A binder at this site had to satisfy a chemically mixed surface, where isoleucine and proline lay among small polar side chains and charges of both signs. The problem was to cover the nonpolar groups while leaving the charged ones a partner or access to water. The target was a DUF402 domain-containing protein from an unclassified Chloroflexota bacterium, and the binder was a nanobody. Nothing was measured: the structures were predicted, and every statement about binding was inferred from them.

Target sequence: MSLHWSAGDIIVMRGIWRGKLWWACPAYVVRDSAELLALYWPAGTPTHSPIKRPTVQDELDNRIELIDRKWTDNDVLSLNTLGAAFSLEIMWEASTHNLRCWYVHLQEPLRRTRIGFDTMDQMLDIIISPDRSCWSWKDEDEFDEAEAVGVYSHEKANSIRAEADRVIALLNANASPFCDGWEVWNPPLKWTTPGFPDGWEKLPIE

Starting nanobody: QVQLQESGGGLVQPGGSLRLSCAASGTLSDIILMGWYRQAPGKERELVASIFFNDTATYAESVEGRFTISRDNVKNTLYLQMNSLKPEDTAMYYCRDEIDESWGQGTQVTVSS

A model of the two together, with the target as the first chain:
Amino acid sequence: MSLHWSAGDIIVMRGIWRGKLWWACPAYVVRDSAELLALYWPAGTPTHSPIKRPTVQDELDNRIELIDRKWTDNDVLSLNTLGAAFSLEIMWEASTHNLRCWYVHLQEPLRRTRIGFDTMDQMLDIIISPDRSCWSWKDEDEFDEAEAVGVYSHEKANSIRAEADRVIALLNANASPFCDGWEVWNPPLKWTTPGFPDGWEKLPIE
Amino acid sequence: QVQLQESGGGLVQPGGSLRLSCAASGTLSDIILMGWYRQAPGKERELVASIFFNDTATYAESVEGRFTISRDNVKNTLYLQMNSLKPEDTAMYYCRDEIDESWGQGTQVTVSS
Repeated sequence: MSLHWSAGDIIVMRGIWRGKLWWACPAYVVRDSAELLALYWPAGTPTHSPIKRPTVQDELDNRIELIDRKWTDNDVLSLNTLGAAFSLEIMWEASTHNLRCWYVHLQEPLRRTRIGFDTMDQMLDIIISPDRSCWSWKDEDEFDEAEAVGVYSHEKANSIRAEADRVIALLNANASPFCDGWEVWNPPLKWTTPGFPDGWEKLPIE
Repeated sequence: QVQLQESGGGLVQPGGSLRLSCAASGTLSDIILMGWYRQAPGKERELVASIFFNDTATYAESVEGRFTISRDNVKNTLYLQMNSLKPEDTAMYYCRDEIDESWGQGTQVTVSS
């Protein structure tokens, strides 16, 4: 693929919902291969993100207002399998470097753009303990509400649940990417906070 | 969003004990991950201990064996039992809902001889 990024490149991830930008975050590319896209952003990374946490009604109405803010508290390594409808985020507490949790976002499969990747969160999340011994749903009630009011069709909601079940199966089997040792990975010392590349906001929304 | 209020700080001699409490306005059992942090003057805030909803706990190396994080879902309260206190434990201590990123106001712990 002529569009693969090299380690150390800075790209922009965007959340796109029904033709509108819902968030944007620059990240370092750690790996971009046929099997794995790994992205990294530390605490302090600038973001363009919602002024307040969007509600289910905000998503239904496609209503969002964005501000510039900083990613706080966590250093994040995001692990993405091509075509999968989830990302696995390893989160370290920035001040101590302690592993805080593994965080699974159910999301649209990543779509490559000229400056990075587009996706959108699908509300349902899984929070996994550092030692991977237990996990919990996050926002399950909001996800059920979103289905009930029609943000997601029943068919789409069921496909999202099926993807979550596949992730739980990977966790229980201690399969990739859980077993690959990424929780002991460290960024190169020369990497600082990534910034938005000039002109990032001019990329069209498809 | 859960509102959090710490209490139980104070002045204590080296080797002494204190128990910090963090009262939650919402239902504590619904909170997936809670943490205790501390910030000494002139230093960055640091994670001291965390606890998952299933009571799995983790600790910073500097406090392991001396501090115990726990929670009481009936009283809706998170605790930090601090034993064998040292002067370097002097700090403002904060509780936090790690997922919603909600902070309490803090309680001061001072360990001096």

Residues are numbered sequentially along each chain, not by an antibody scheme. Each variant was compared with the parent sequence, meaning the best design up to that point.

## Variant 1: Y59V

Y59, in the binder's CDR2, only grazed target N98. With valine there, predicted binding was about the same, and the parent was kept. V59 still brushed N98, while a backbone hydrogen bond between binder R45 and target S95 disappeared. The aromatic ring apparently contributed little.

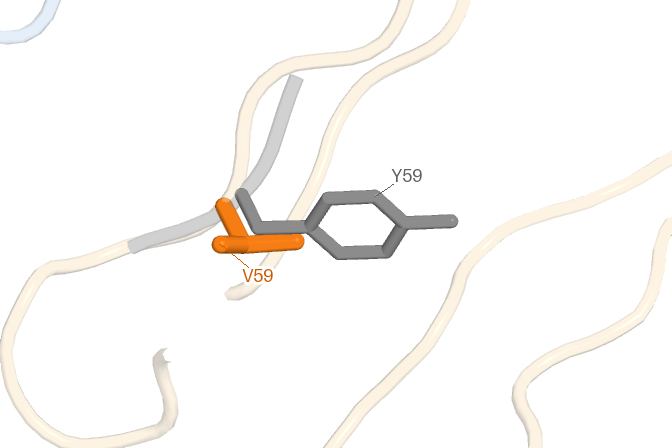
Y59V, with the old side chain in gray and the new in orange; target residues, blue in these close-ups, are too distant to appear here. Here and below, any dashes link polar atoms that lie close in one sampled model; only those that persist from model to model count as bonds in the text.

## Variant 2: F52V

F52 in CDR2 lay against target I127, I128, S129, P130 and C134. The valine variant was predicted to bind more weakly and was dropped. It could not be placed reliably on the target. Valine is nonpolar but short, and probably could not span the surface that the phenyl ring had covered.

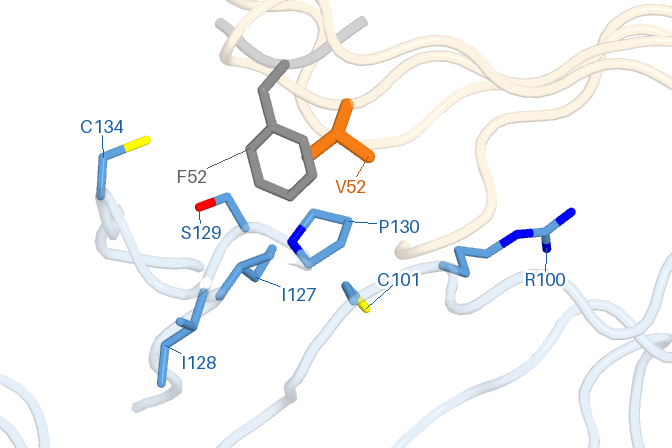
F52V, shown with target R100, C101, I127 to P130 and C134.

## Variant 3: T56I

T56 in CDR2 made only glancing contact with target D131 and S133. Isoleucine left predicted affinity essentially unchanged, so the parent stayed. I56 skimmed the same residues and S129, while binder Y37 lost its packing with target E93 and the R45 hydrogen bond to S95 vanished. Such light contact may have buried too little surface to matter.

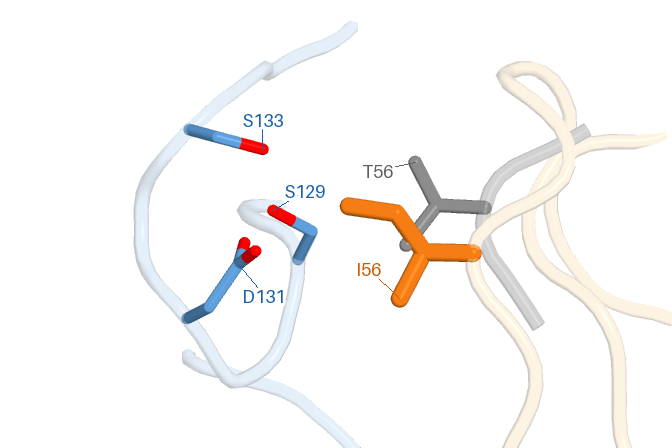
T56I beside target S129, D131 and S133.

## Variant 4: I32Y

I32 in CDR1 rested against target I127, S136 and K138. Tyrosine was expected to reduce affinity and was not retained. The model gave no dependable arrangement of the complex. A long, flat ring may have fitted poorly where a compact, branched side chain had sat.

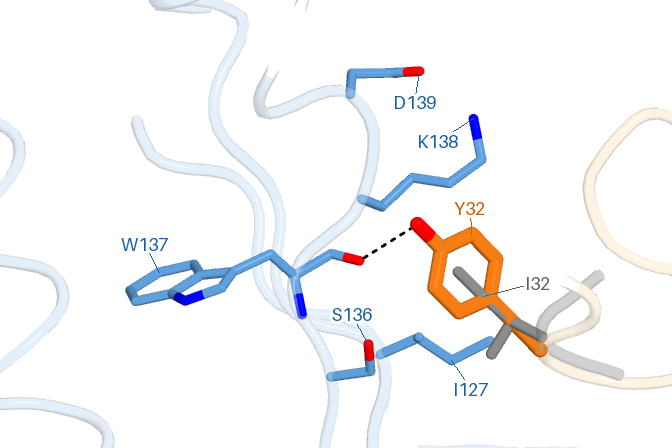
I32Y with target I127 and S136 to D139.

## Variant 5: I32S

The same isoleucine, touching target I127, S136 and K138, was replaced by serine. Predicted binding was weaker, and I32 stayed. The binder's placement was again uncertain. Serine presumably gave up the nonpolar contact with I127; with both a larger and a smaller residue disfavored, the position seemed to need a particular fit.

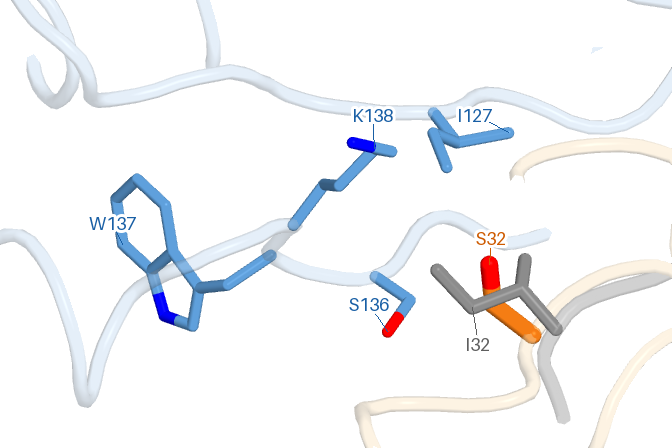
I32S with target I127, S136, W137 and K138.

## Variant 6: N54F

N54 in CDR2 leaned on target C134. The phenylalanine variant was inferior by the score and was set aside. No trustworthy complex emerged, so the cause was unclear. The ring may have been too bulky, or asparagine may have supported the loop's shape.

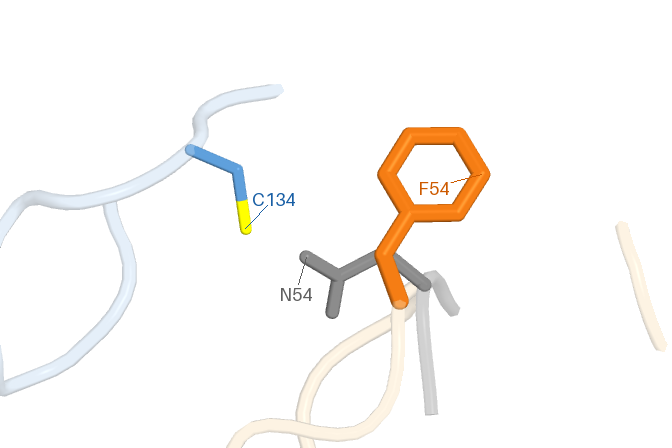
N54F next to target C134.

## Variant 7: T56S

Serine replaced binder T56, which had brushed target D131 and S133. Predicted binding hardly moved, and the parent was unchanged. S56 held no consistent contact with the target, suggesting that threonine's faint contacts had been worth little.

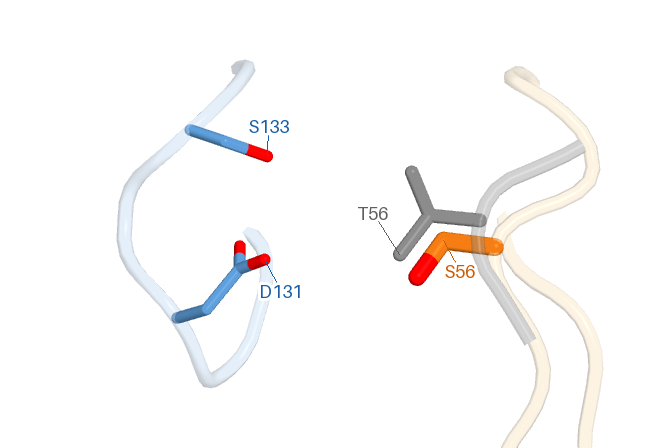
T56S near target D131 and S133.

## Variant 8: T56L

T56, at the fringe of target D131 and S133, was next changed to leucine. This variant was predicted to bind more tightly and became the parent sequence. L56 lightly touched S129, P130 and D131, and the Y37 packing with E93 and the R45 hydrogen bond to S95 were lost, as with isoleucine.

Hydrophobicity alone could not explain the gain, since isoleucine had made no difference. Leucine branches farther from the backbone, which may have let it reach the nonpolar ring of P130, though so faint a contact was only a partial explanation.

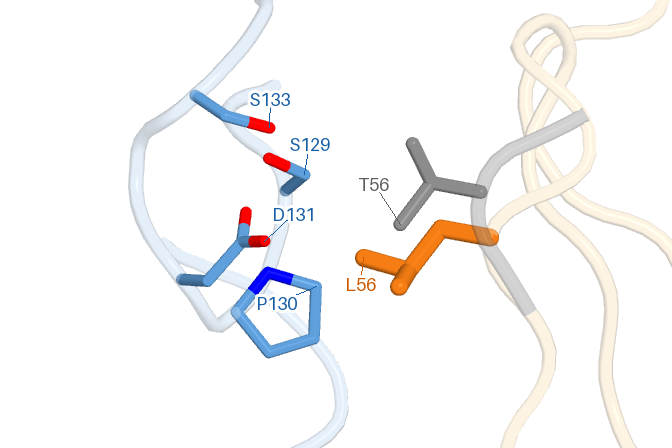
T56L with target S129, P130, D131 and S133.

## Variant 9: F52Y

In the new parent, binder F52 covered target I127 through P130. Tyrosine, which adds only a hydroxyl, was expected to reduce affinity sharply and was discarded. The prediction did not settle on a binding mode. The hydroxyl may have crowded the site or been buried without a hydrogen-bond partner; aromaticity alone was evidently insufficient.

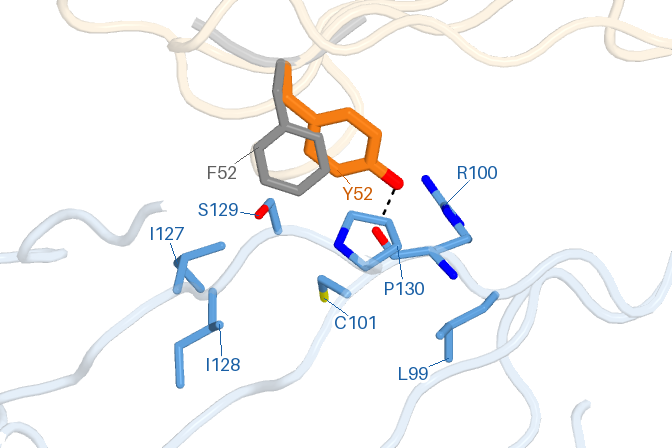
F52Y among target L99 to C101 and I127 to P130.

## Variant 10: R96Y

R96 in the binder's CDR3 formed a salt bridge with target D73 but also lay near the positive charge of target R100. With tyrosine, predicted binding was weaker, so arginine was kept. Y96 made no lasting contact with the target. Losing the salt bridge probably cost more than any relief from repulsion.

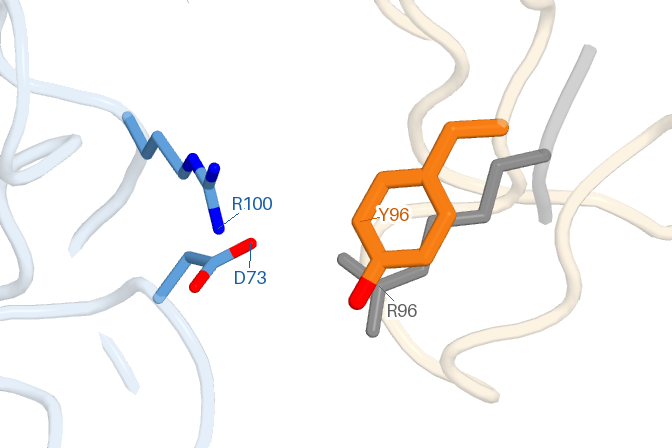
R96Y with target D73 and R100.

## Variant 11: I99S

I99 in CDR3 pressed against target I127 and K138. The serine variant was predicted to bind much more weakly and went no further. Its position on the target was unresolved. Isoleucine can shield both another isoleucine and the hydrocarbon stem of a lysine, and serine was probably too small and polar to do either.

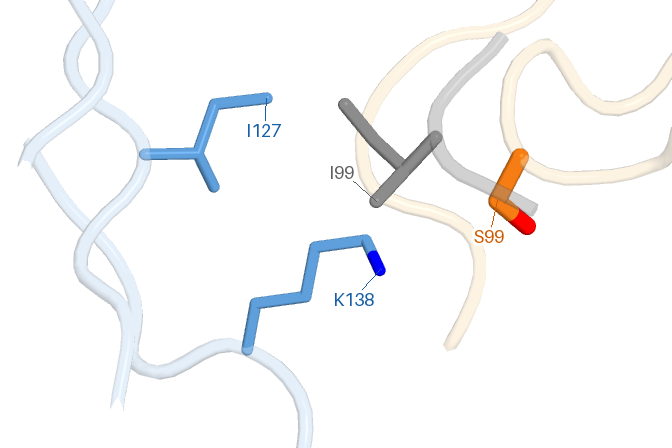
I99S with target I127 and K138.

## Variant 12: F52N

Asparagine replaced binder F52 over the target stretch from I127 to P130. The variant was far inferior by the score, and phenylalanine remained. No reliable complex was obtained. Taken with valine and tyrosine, this suggested that the site needed a side chain both large and wholly nonpolar.

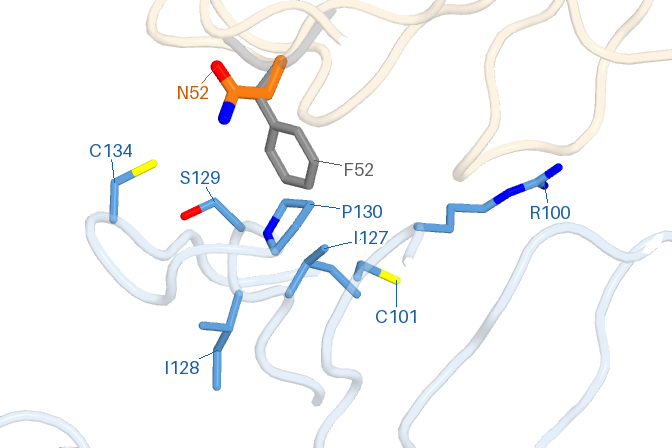
F52N laid onto the earlier design's pose, with target R100, C101, I127 to P130 and C134.

## Variant 13: I32L

Binder I32, now contacting target I127 and S136, was exchanged for its isomer leucine. The substitution was expected to reduce affinity and was not carried forward. L32 touched the same residues, so the contacts did not explain the loss. Since tyrosine and serine had also fared worse, isoleucine's particular shape, branched next to the backbone, may have suited the surface or the loop.

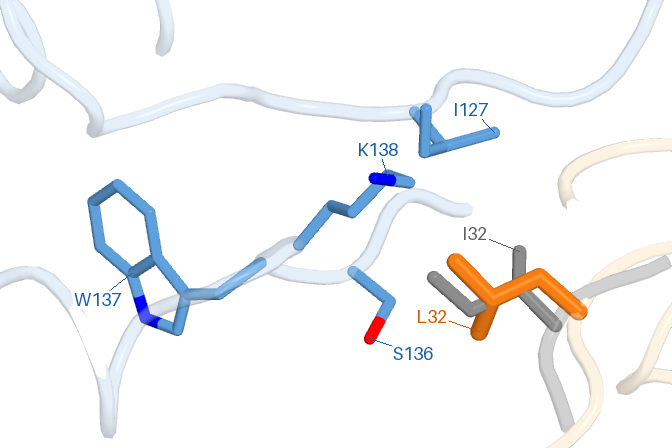
I32L with target I127, S136, W137 and K138.

## Variant 14: F53M

F53 in CDR2 lay along target C134, W135 and S136. With methionine, predicted binding was stronger, and this variant became the parent sequence. M53 kept only the S136 contact, but neighboring binder N54 gained a hydrogen bond to target S133. The slimmer, flexible side chain may have let the loop settle into a position that allowed this bond.

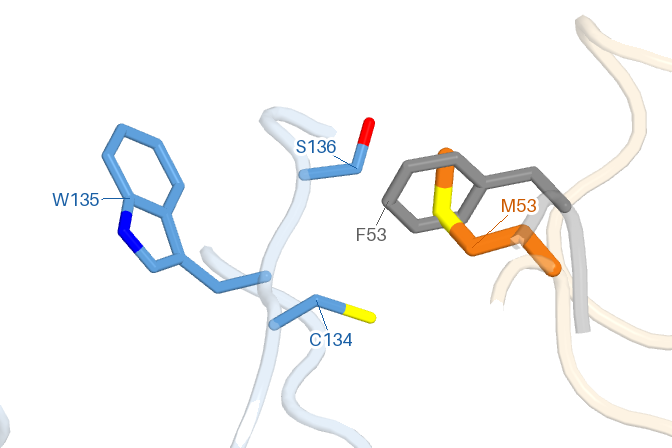
F53M alongside target C134, W135 and S136.

## Variant 15: L33I/E98D

Binder L33 in CDR1 lay against target R100, and binder E98 in CDR3 formed a salt bridge with that same arginine. Together, the substitutions were expected to enhance affinity greatly, and both were carried forward. I33 contacted C101 as well as R100. D98 kept the salt bridge and also nestled against R100, while binder E101 gained a hydrogen bond to target T72.

The shorter acid and the altered branching may have made a closer fit around the arginine. Neither substitution was tried alone, so the gain could not be assigned to either.

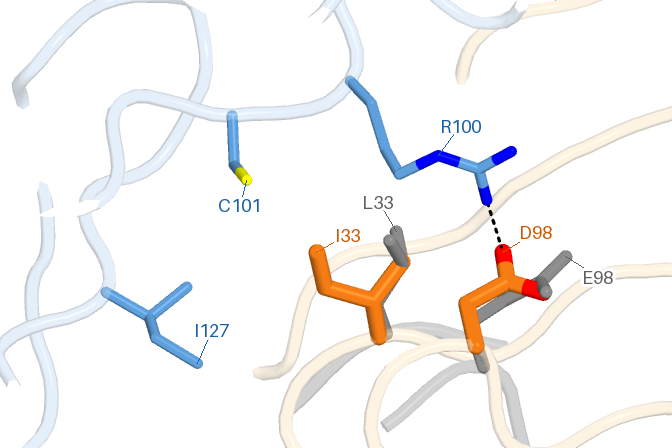
L33I/E98D with target R100, C101 and I127.

## The resulting design

The best design overall was L33I/F53M/T56L/E98D. Its predicted binding was far stronger than that of the starting nanobody, and its interface was modelled with confidence.

Final sequence: QVQLQESGGGLVQPGGSLRLSCAASGTLSDIIIMGWYRQAPGKERELVASIFMNDLATYAESVEGRFTISRDNVKNTLYLQMNSLKPEDTAMYYCRDDIDESWGQGTQVTVSS

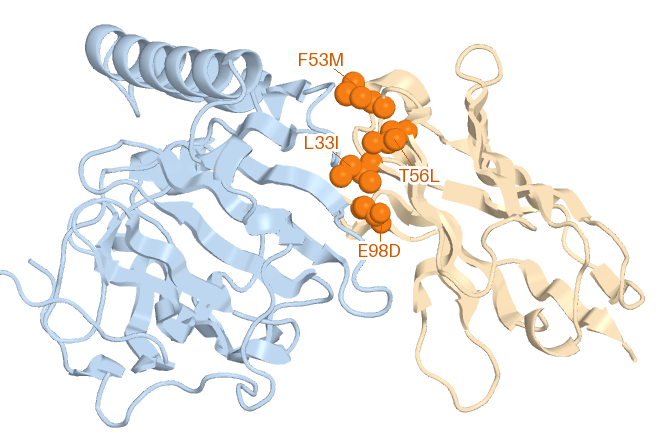
The final complex, with the target in pale blue, the binder in pale orange and the side chains that differ from the start as orange spheres.

## What the predictions favored

The predictions favored closely fitted nonpolar side chains around target I127: phenylalanine at binder position 52, extending to P130 and C134, and isoleucine at 32 and 99. Every replacement tried at these positions weakened predicted binding, even the conservative F52Y and I32L.

Target R100 was best served by binder I33 and D98 together, with a hydrogen bond from framework Y37. Binder R96 supplied the positive partner for target D73. Along the target stretch from P130 to S136, the predictions preferred flexible methionine at binder position 53, hydrogen-bonding asparagine at 54 and leucine at 56. Position 59 tolerated valine, and 56 also tolerated serine or isoleucine, without gain.

The changes to avoid were smaller or more polar residues at 32, 52 and 99, aromatic rings at 32 and 54, and loss of the salt bridge at 96.